Nanobody design against a Nanohaloarchaea DNA polymerase

An arginine near the start of the target chain projected from a helix beside a largely hydrophobic surface, which was also bordered by a glutamate and a second arginine. The target was a DNA-directed DNA polymerase from Candidatus Nanohaloarchaea, possibly a single domain of it, and the binder was a nanobody. All structures and outcomes here came from computational predictions of the interface, not from measurements.

Target sequence: MGKVLQDRIDEAAEEVKTTIEALNSGNVDVEDLKIYTTLTKPPEEYGSTAPHVEAVKKAEKRGDSIEAETTVDYVITRGGKSISDKAELTKYAENYDAEYYIENQVIPVALRVLKVFGYTKDELKGKGRQSGLGQF

Starting nanobody: EVQLAESGGGLVEPGGSLRLSCAASGRISDLLLVGWGRQAPGKQRELVATIFLGFAKKYVDSVKGRFTISRDNAKNTVYLQMNSLKPEDTAVYYCNALLIGEDERVVDSWGQGTQVTVSS

Backbone model:
């Protein structure tokens, strides 16, 4: 009997739930949340805002020199009006925006796999969970 | 079709270190959970480390504090840094991924394996 896939799916769902709980509790290291992107041209040559570009602009105001064709890493932090406003190069990030990571990274990837097996967003976020022994 | 390619295995003395790499290639829409399994002679294959989305890491007790899994978010590459290696770590190490192919099917995929041998 080979039902290995369902067991792996259930394990993944538990990892997702644990991850969401850790994000909400502040129990994830900022260094683990960095996003890598290549700065393909000087920041001033970008026609529209992007998180990595705004993070680089902030770093340059702090005295860093960052050349085009450089891969940078940044974190979406708390505070700011937009995702781009919240972005900081990892070395300057003192916190992170848990809701951003949950709603924009964890849930979209998790549900694409897990919804096929009956999991819902609310279940993964811990909403609508049953507690107590009478359930069984 | 998705392929997982391991590298970095070899022969090392007790107390030594190795770094395993796993590159994923092929038609992949998403990677949900990536990890490393190992199979020692005469034993069943066991998962020893997993990583979800580059930051949620889990280890079996026998490797905690000695092994570190990491993921390069700019690439489809996952690493296993193995420190303080013991003869008991001798095994074929396999990369594993729970992923979605381009056909939207969920697949639990394993690589071909790389040998790690720890002996004096």
């Amino acid at each position: 009997m080979g039902k290995v896939l369902q067991d792996r799916i259930d394990e993944a769902a538990e990892e997702v739930k644990t991850t969401i709980e850790a994000l909400n509790s502040g129990n994830v290291d900022v260094e683990d949340l960095k996003i890598y992107t290549t700065l393909t041209k000087p920041p001033e040559e970008y026609g529209s805002t992007a998180p990595h570009v705004e993070a680089v602009k902030k770093a340059e105001k702090r005295g860093d020199s960052i050349e085009a064709e450089t891969t940078v890493d940044y974190v979406i932090t708390r505070g700011g009006k937009s995702i781009s406003d919240k972005a900081e190069l990892t070395k300057y990030a003192e916190n992170y925006d848990a809701e951003y990571y949950i709603e924009n990274q964890v849930i979209p990837v998790a549900l694409r796999v897990l919804k096929v097996f009956g999991y819902t967003k609310d279940e993964l976020k811990g909403k609508g969970r049953q507690s107590g022994l009478g359930q069984f | 079709e998705v392929q997982l390619a391991e590298s970095g295995g070899g022969l090392v003395e007790p107390g030594g270190s190795l770094r395993l790499s796993c590159a994923a290639s092929g038609r992949i829409s998403d990677l949900l959970l990536v990890g490393w399994g190992r199979q020692a002679p005469g034993k069943q294959r066991e998962l020893v480390a997993t990583i979800f989305l580059g930051f949620a890491k889990k280890y079996v007790d026998s490797v905690k504090g000695r092994f570190t899994i990491s993921r390069d978010n700019a690439k489809n590459t996952v690493y296993l840094q193995m420190n303080s290696l013991k003869p008991e770590d001798t095994a074929v190490y396999y990369c594993n991924a729970l992923l979605i192919g381009e056909d939207e099917r969920v697949v639990d995929s394993w690589g071909q394996g790389t040998q790690v041998t720890v002996s004096s």

Residues were numbered sequentially along each chain, without an antibody numbering scheme. At the start, the binder's CDR1 reached target Ala12 and the helix around Arg112, while CDR2 covered target Glu15, Thr19, Val106 and their neighbours. CDR3 spanned the target from Arg8 and Ile9 to Val113 and Phe117. Each step mutated the working design, meaning the best one so far.

Step 1, F52R/L98W, was expected to give a much weaker binder and was dropped. Binder Phe52 had rested against target Val16, Thr19 and Val106, and binder Leu98 against target Ile9, but the mutant could not be placed reliably. A charge in a greasy patch or an oversized ring could each have been responsible.

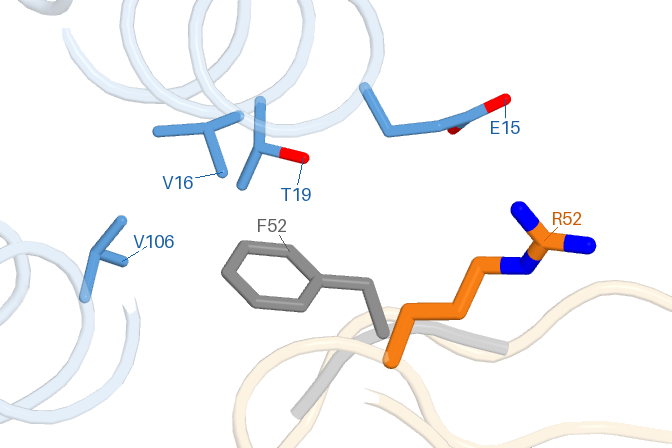
F52R near target Glu15, Val16, Thr19 and Val106, with the old side chain gray, the new one orange and target residues blue. These views use one predicted model apiece and draw its polar contacts as dashes; the text counts only contacts that most of the models share.

With V34L in step 2, the nanobody was expected to be a stronger binder, and it became the working design. Neither side chain at this CDR1 position made steady contact with the target, although binder Phe55 newly reached target Val28. The larger leucine may have acted indirectly, by adjusting how the loops sat.

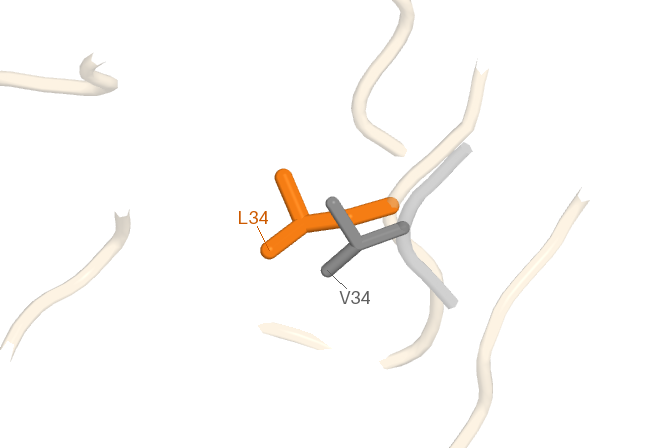
V34L, with no target residue close enough to be drawn.

Step 3 introduced L53I/K58Y in CDR2, a pair expected to make a much weaker binder and not kept. Binder position 53 still met target Val106 and Val109, and position 58 still met target Glu15, so the local contacts did not explain the loss. Farther away, binder Leu32 lost target Ala110 and Leu114, and binder Leu33 lost Glu15.

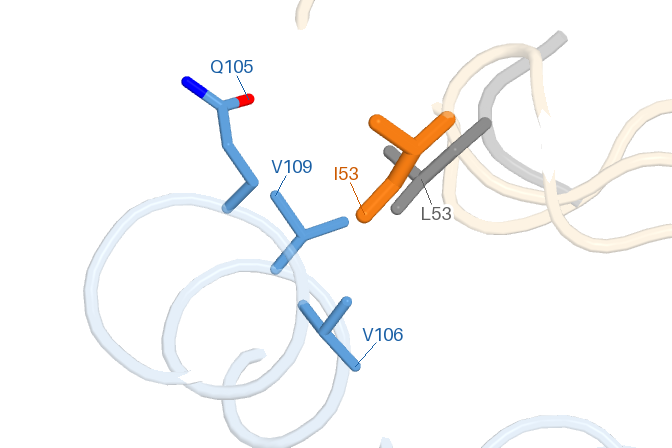
L53I beside target Gln105, Val106 and Val109.

D108W, in step 4, was expected to yield a much weaker binder and was discarded. Binder Asp108 in CDR3 had both lain against target Arg8 and formed a salt bridge with it. Tryptophan kept the contact without the charge pairing, which suggested that the bridge was valuable in this version of the nanobody.

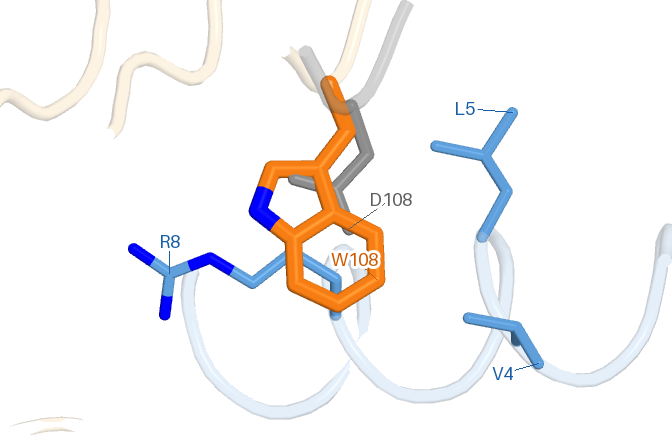
D108W beside target Val4, Leu5 and Arg8.

The step 5 mutant, L53E/N96Y, was expected to be a much weaker binder and was set aside. Binder Leu53 had sat against target Val106 and Val109, and binder Asn96 had hydrogen-bonded to target Arg8. No dependable binding arrangement emerged afterwards. Burying a carboxylate against valines was a plausible cost, but it could not be separated from the effect of the tyrosine.

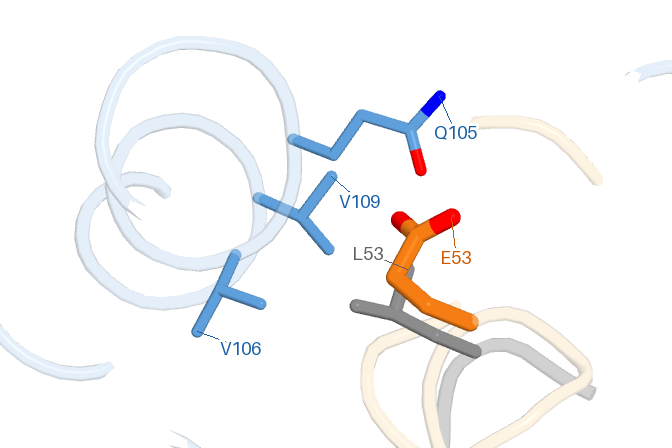
L53E near target Gln105, Val106 and Val109.

Step 6 made D30I/A56R, expected to produce a stronger binder, and both mutations were carried forward. Binder Ile30 kept the aspartate's contact with target Arg112 and added Val113, a suitable partner for a hydrophobic side chain. Binder Arg56 stayed against target Thr19 and added a hydrogen bond to it. Either mutation could have supplied the gain. Around them, binder Phe52 gained target Ala12 and Glu15, and binder Phe55 gained target Val106, while binder Leu33 and Leu47 lost contacts.

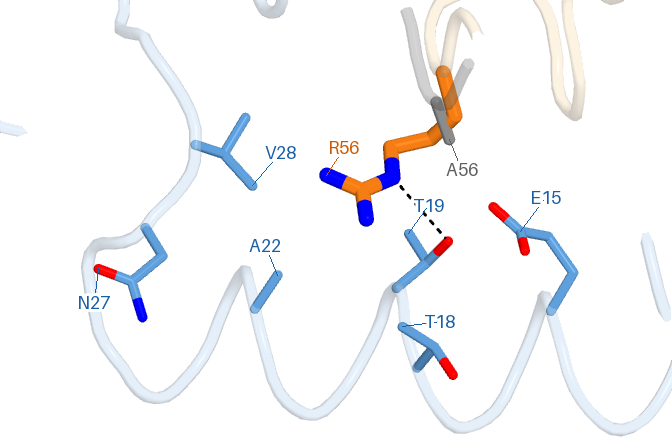
A56R among target Glu15, Thr18, Thr19, Ala22, Asn27 and Val28.

For F55H/L98Q, step 7, a much weaker binder was expected, and the working design stood. Binder Phe55 had nestled among target Thr19, Asp32, Leu33 and Val106, whereas histidine hydrogen-bonded to target Glu15. Binder position 98 left target Ile9 and only grazed Arg112. The nanobody had settled in a different orientation, as might happen when polar groups replace hydrophobic anchors.

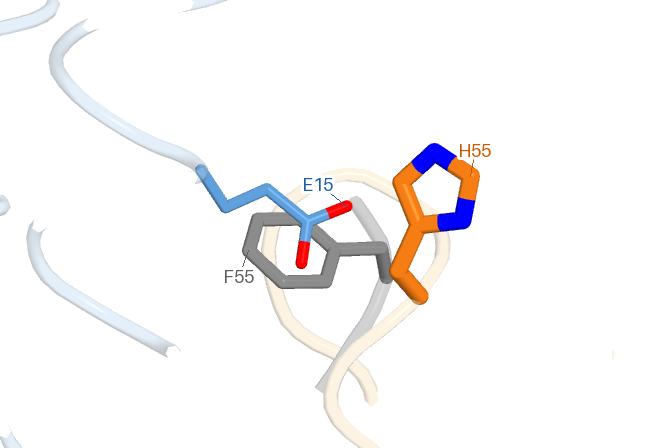
F55H and target Glu15, with the old binder laid onto the new pose.

Step 8, D108Q, was expected to result in a much weaker binder and was not retained. Binder Gln108 still lay against target Arg8, but a hydrogen bond replaced the salt bridge. A neutral amide apparently could not stand in for the carboxylate.

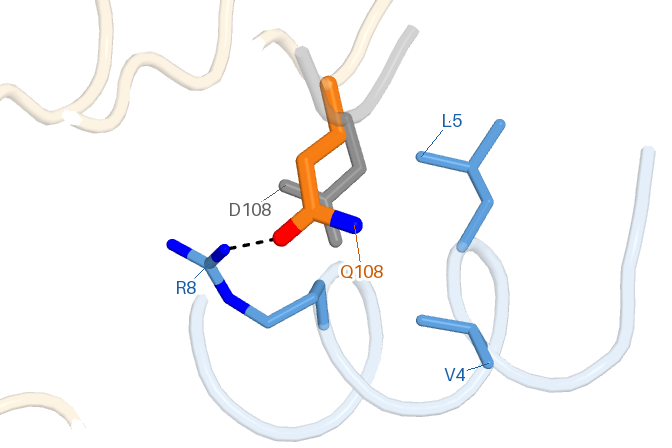
D108Q beside target Val4, Leu5 and Arg8.

After I100L/V107G in step 9, the binder was expected to be about as strong as before, so the working design stayed. Binder Leu100 kept target Arg112 but lost Val113. Binder Gly107 brushed target Leu5, where valine had made no steady contact. These CDR3 positions seemed tolerant, unless opposing effects cancelled.

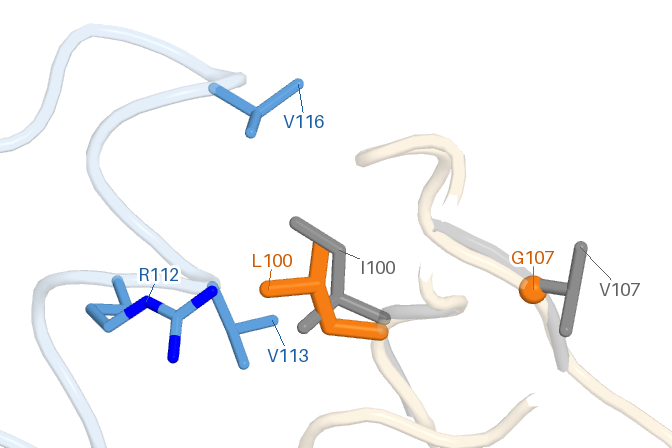
I100L/V107G with target Arg112, Val113 and Val116.

Step 10 brought S29N/L32E into CDR1; a much weaker binder was expected, and the pair was dropped. Binder position 29 lost its faint contact with target Arg112, and Glu32 scarcely reached target Val113, against which leucine had rested. Binder Ile30, Phe55 and Leu98 also lost hydrophobic contacts, though Leu47 regained target Arg8. A charge facing the nonpolar side of the helix was a likely cause, but was not tested alone.

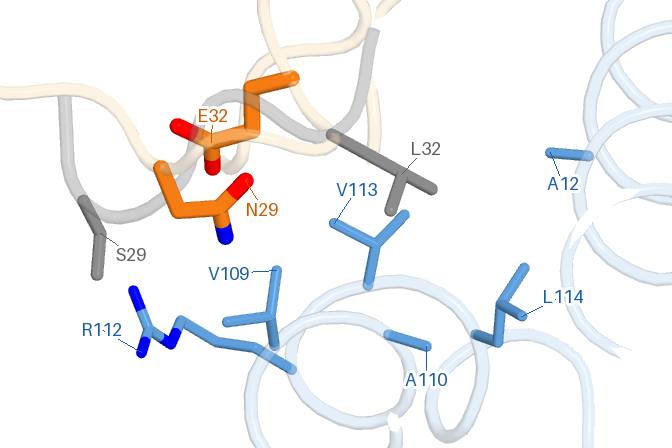
S29N/L32E with target Ala12, Val109, Ala110, Arg112, Val113 and Leu114.

L32P/L53M, step 11, was expected to make a much weaker binder and went no further. Both residues gained neighbours, binder Pro32 adding target Val109 and binder Met53 reaching target Gln105 in place of Thr19. Among other shifts, however, binder Ile30 lost target Val113, and binder Phe52 exchanged target Ala12 for Thr19. Proline may have distorted CDR1, or the flexible methionine may have fitted less well.

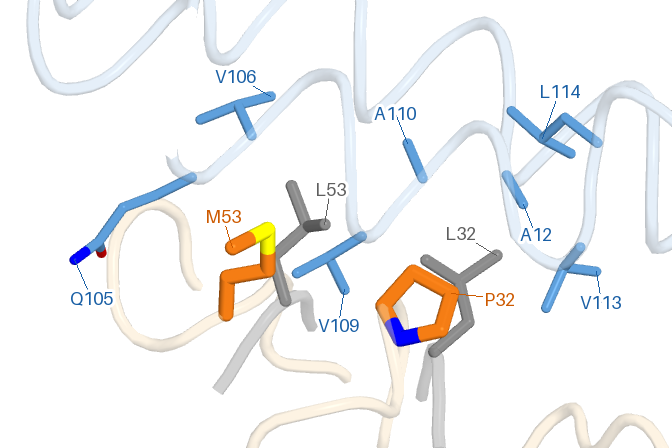
L32P/L53M with target Ala12, Gln105, Val106, Val109 and Val113 among the residues drawn.

In step 12, S29D/I30Y was expected to give a weaker binder and was not adopted. Binder Asp29 turned a marginal contact with target Arg112 into a salt bridge. Binder Tyr30 kept Arg112 but lost target Val113, and binder Arg56 lost its hydrogen bond to target Thr19. The new charge pair apparently did not make up for these losses.

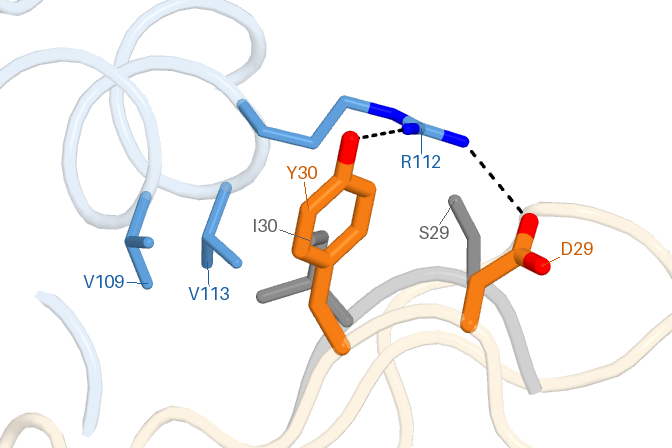
S29D/I30Y beside target Val109, Arg112 and Val113.

Step 13 combined V107I/D108Y, with expected binding about unchanged, and neither was kept. Binder position 107 still had no steady target contact. Binder Tyr108 gave up the salt bridge but lay against target Arg8 and Val4, while binder Asn96 lost its hydrogen bond to Arg8 and binder Ile30 lost target Val113. The bridge was thus dispensable here, although the contacts did not explain why this pair fared better than D108W had.

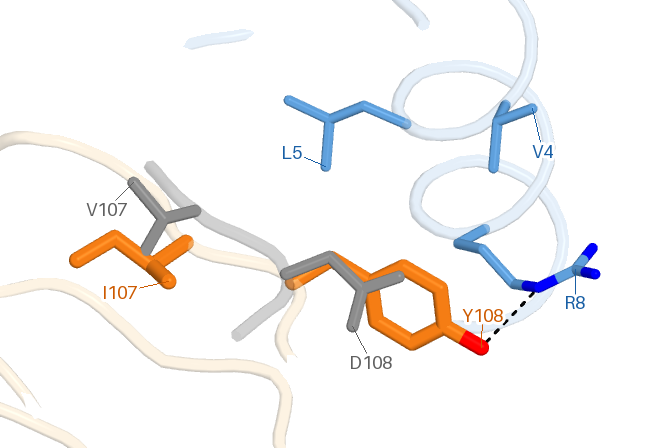
V107I/D108Y beside target Val4, Leu5 and Arg8.

Step 14 combined L33K/D108Y, expected to be a stronger binder, and this became the working design. Binder Leu33 had only grazed target Arg8, whereas Lys33 formed a salt bridge with target Glu15. Binder Tyr108 again lay against Arg8, at the cost of the old bridge and the hydrogen bond from binder Asn96. Comparison with step 13 pointed to the lysine as the likely source of the gain, though the two designs also differed at position 107.

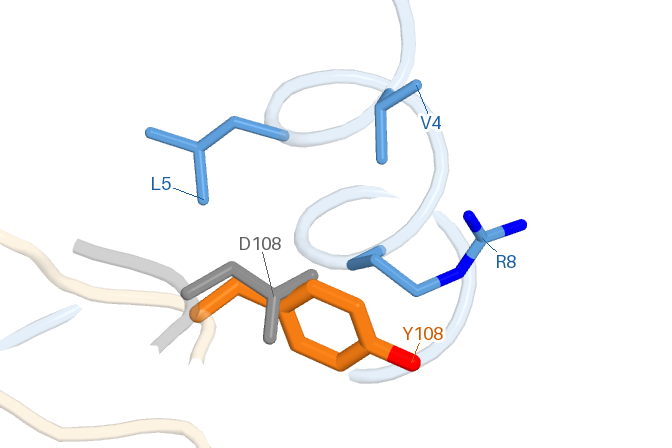
D108Y beside target Val4, Leu5 and Arg8.

Y108W, in step 15, was expected to leave the binder about equally strong, and tyrosine stayed. Binder Trp108 kept target Arg8 and added Val4 to no evident benefit. Tryptophan had been costly in step 4, but there it replaced aspartate in a different background, whereas here there was no salt bridge left to lose.

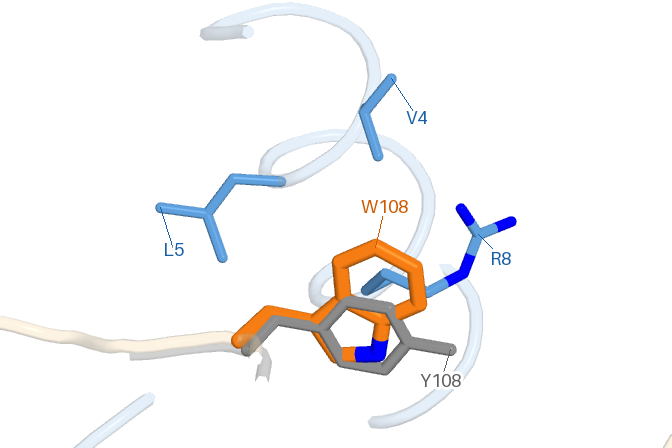
Y108W beside target Val4, Leu5 and Arg8.

A binder of similar strength was expected from I100M in step 16, so isoleucine remained. Both side chains touched target Val113, although binder Val106 lost target Val116. Together with step 9, this suggested that position 100 accepted several medium-sized hydrophobic residues.

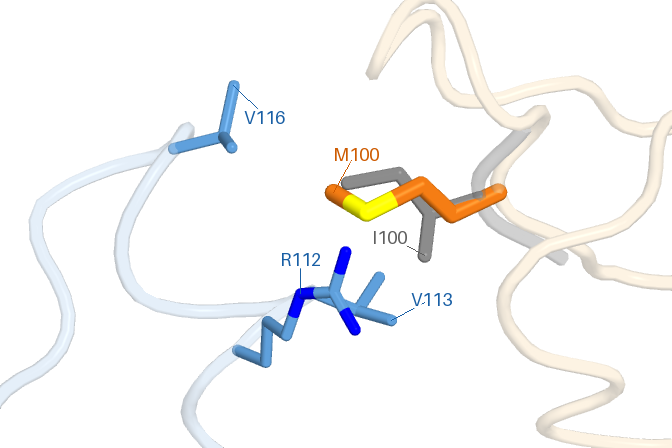
I100M near target Arg112, Val113 and Val116.

Step 17, K33Y, was expected to produce a weaker binder, and lysine was retained. The salt bridge to target Glu15 disappeared, and binder Tyr33 found no steady partner. Binder Ile30 also lost target Val113, while binder Leu53 and Ile100 gained target Thr19 and Arg112 respectively. This single mutation supported the inference that the lysine's charge pairing mattered.

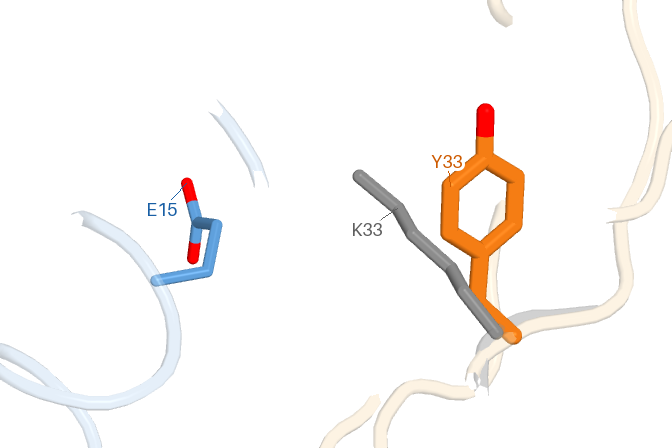
K33Y beside target Glu15.

With K33L/R56N in step 18, the nanobody was expected to be a much weaker binder, and the pair was discarded. Binder Leu33 could form no salt bridge and only skimmed target Arg8 and Glu15. Binder Asn56 lay against target Thr19 and hydrogen-bonded to it, where Arg56 had by then made only glancing contacts. Elsewhere, binder Ile30 lost target Val113, and binder Val106 lost target Val116 and Phe117. The missing bridge and hydrophobic contacts probably outweighed the new bond, but each mutation's share remained unknown.

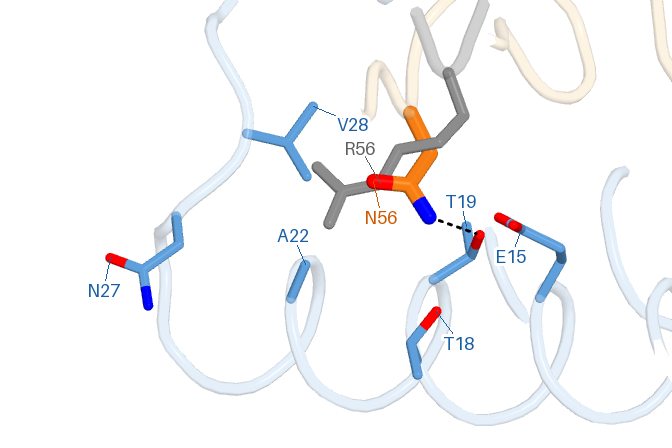
R56N among target Glu15, Thr18, Thr19, Ala22, Asn27 and Val28.

The best design overall was the one from step 14, carrying D30I/L33K/V34L/A56R/D108Y. It was expected to be a much stronger binder than the starting nanobody, and its interface was predicted with confidence.

Final nanobody: EVQLAESGGGLVEPGGSLRLSCAASGRISILLKLGWGRQAPGKQRELVATIFLGFRKKYVDSVKGRFTISRDNAKNTVYLQMNSLKPEDTAVYYCNALLIGEDERVVYSWGQGTQVTVSS

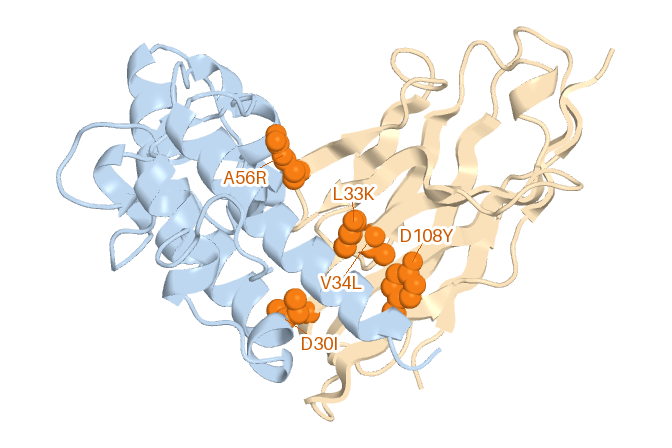
The whole final complex, with the target pale blue, the binder pale orange and side chains that differ from the start as orange spheres.

The predictions favored a hydrophobic centre with complementary charge at its edge. Binder Ile30, Leu32, Ile100 and Val106 gathered around target Val113, and binder Leu98 covered target Ile9. In CDR2, Phe52 lay over target Ala12, Glu15 and Val16, Leu53 met target Val106 and Val109, and Phe55 sat among target Thr19, Val28, Asp32, Leu33 and Val106. Lysine was favored at binder position 33, where it joined Lys58 in pairing with target Glu15. Leucine was favored at 34 despite making no steady contact, while Ile30 and Arg56 were supported only as a pair. Opposite target Arg8, aspartate at binder position 108 outperformed glutamine and tryptophan as direct replacements, but tyrosine and tryptophan served about equally once Lys33 was present.

The predictions disfavored designs that put charged or polar residues at binder positions 32, 52, 53, 55 or 98, and also those that reshaped Leu32, Leu53 or Leu98, although all of that evidence came from paired mutations. An added hydrogen bond or salt bridge was not enough in several designs that also lost hydrophobic contact, so the models favored keeping that centre intact and matching charges around it.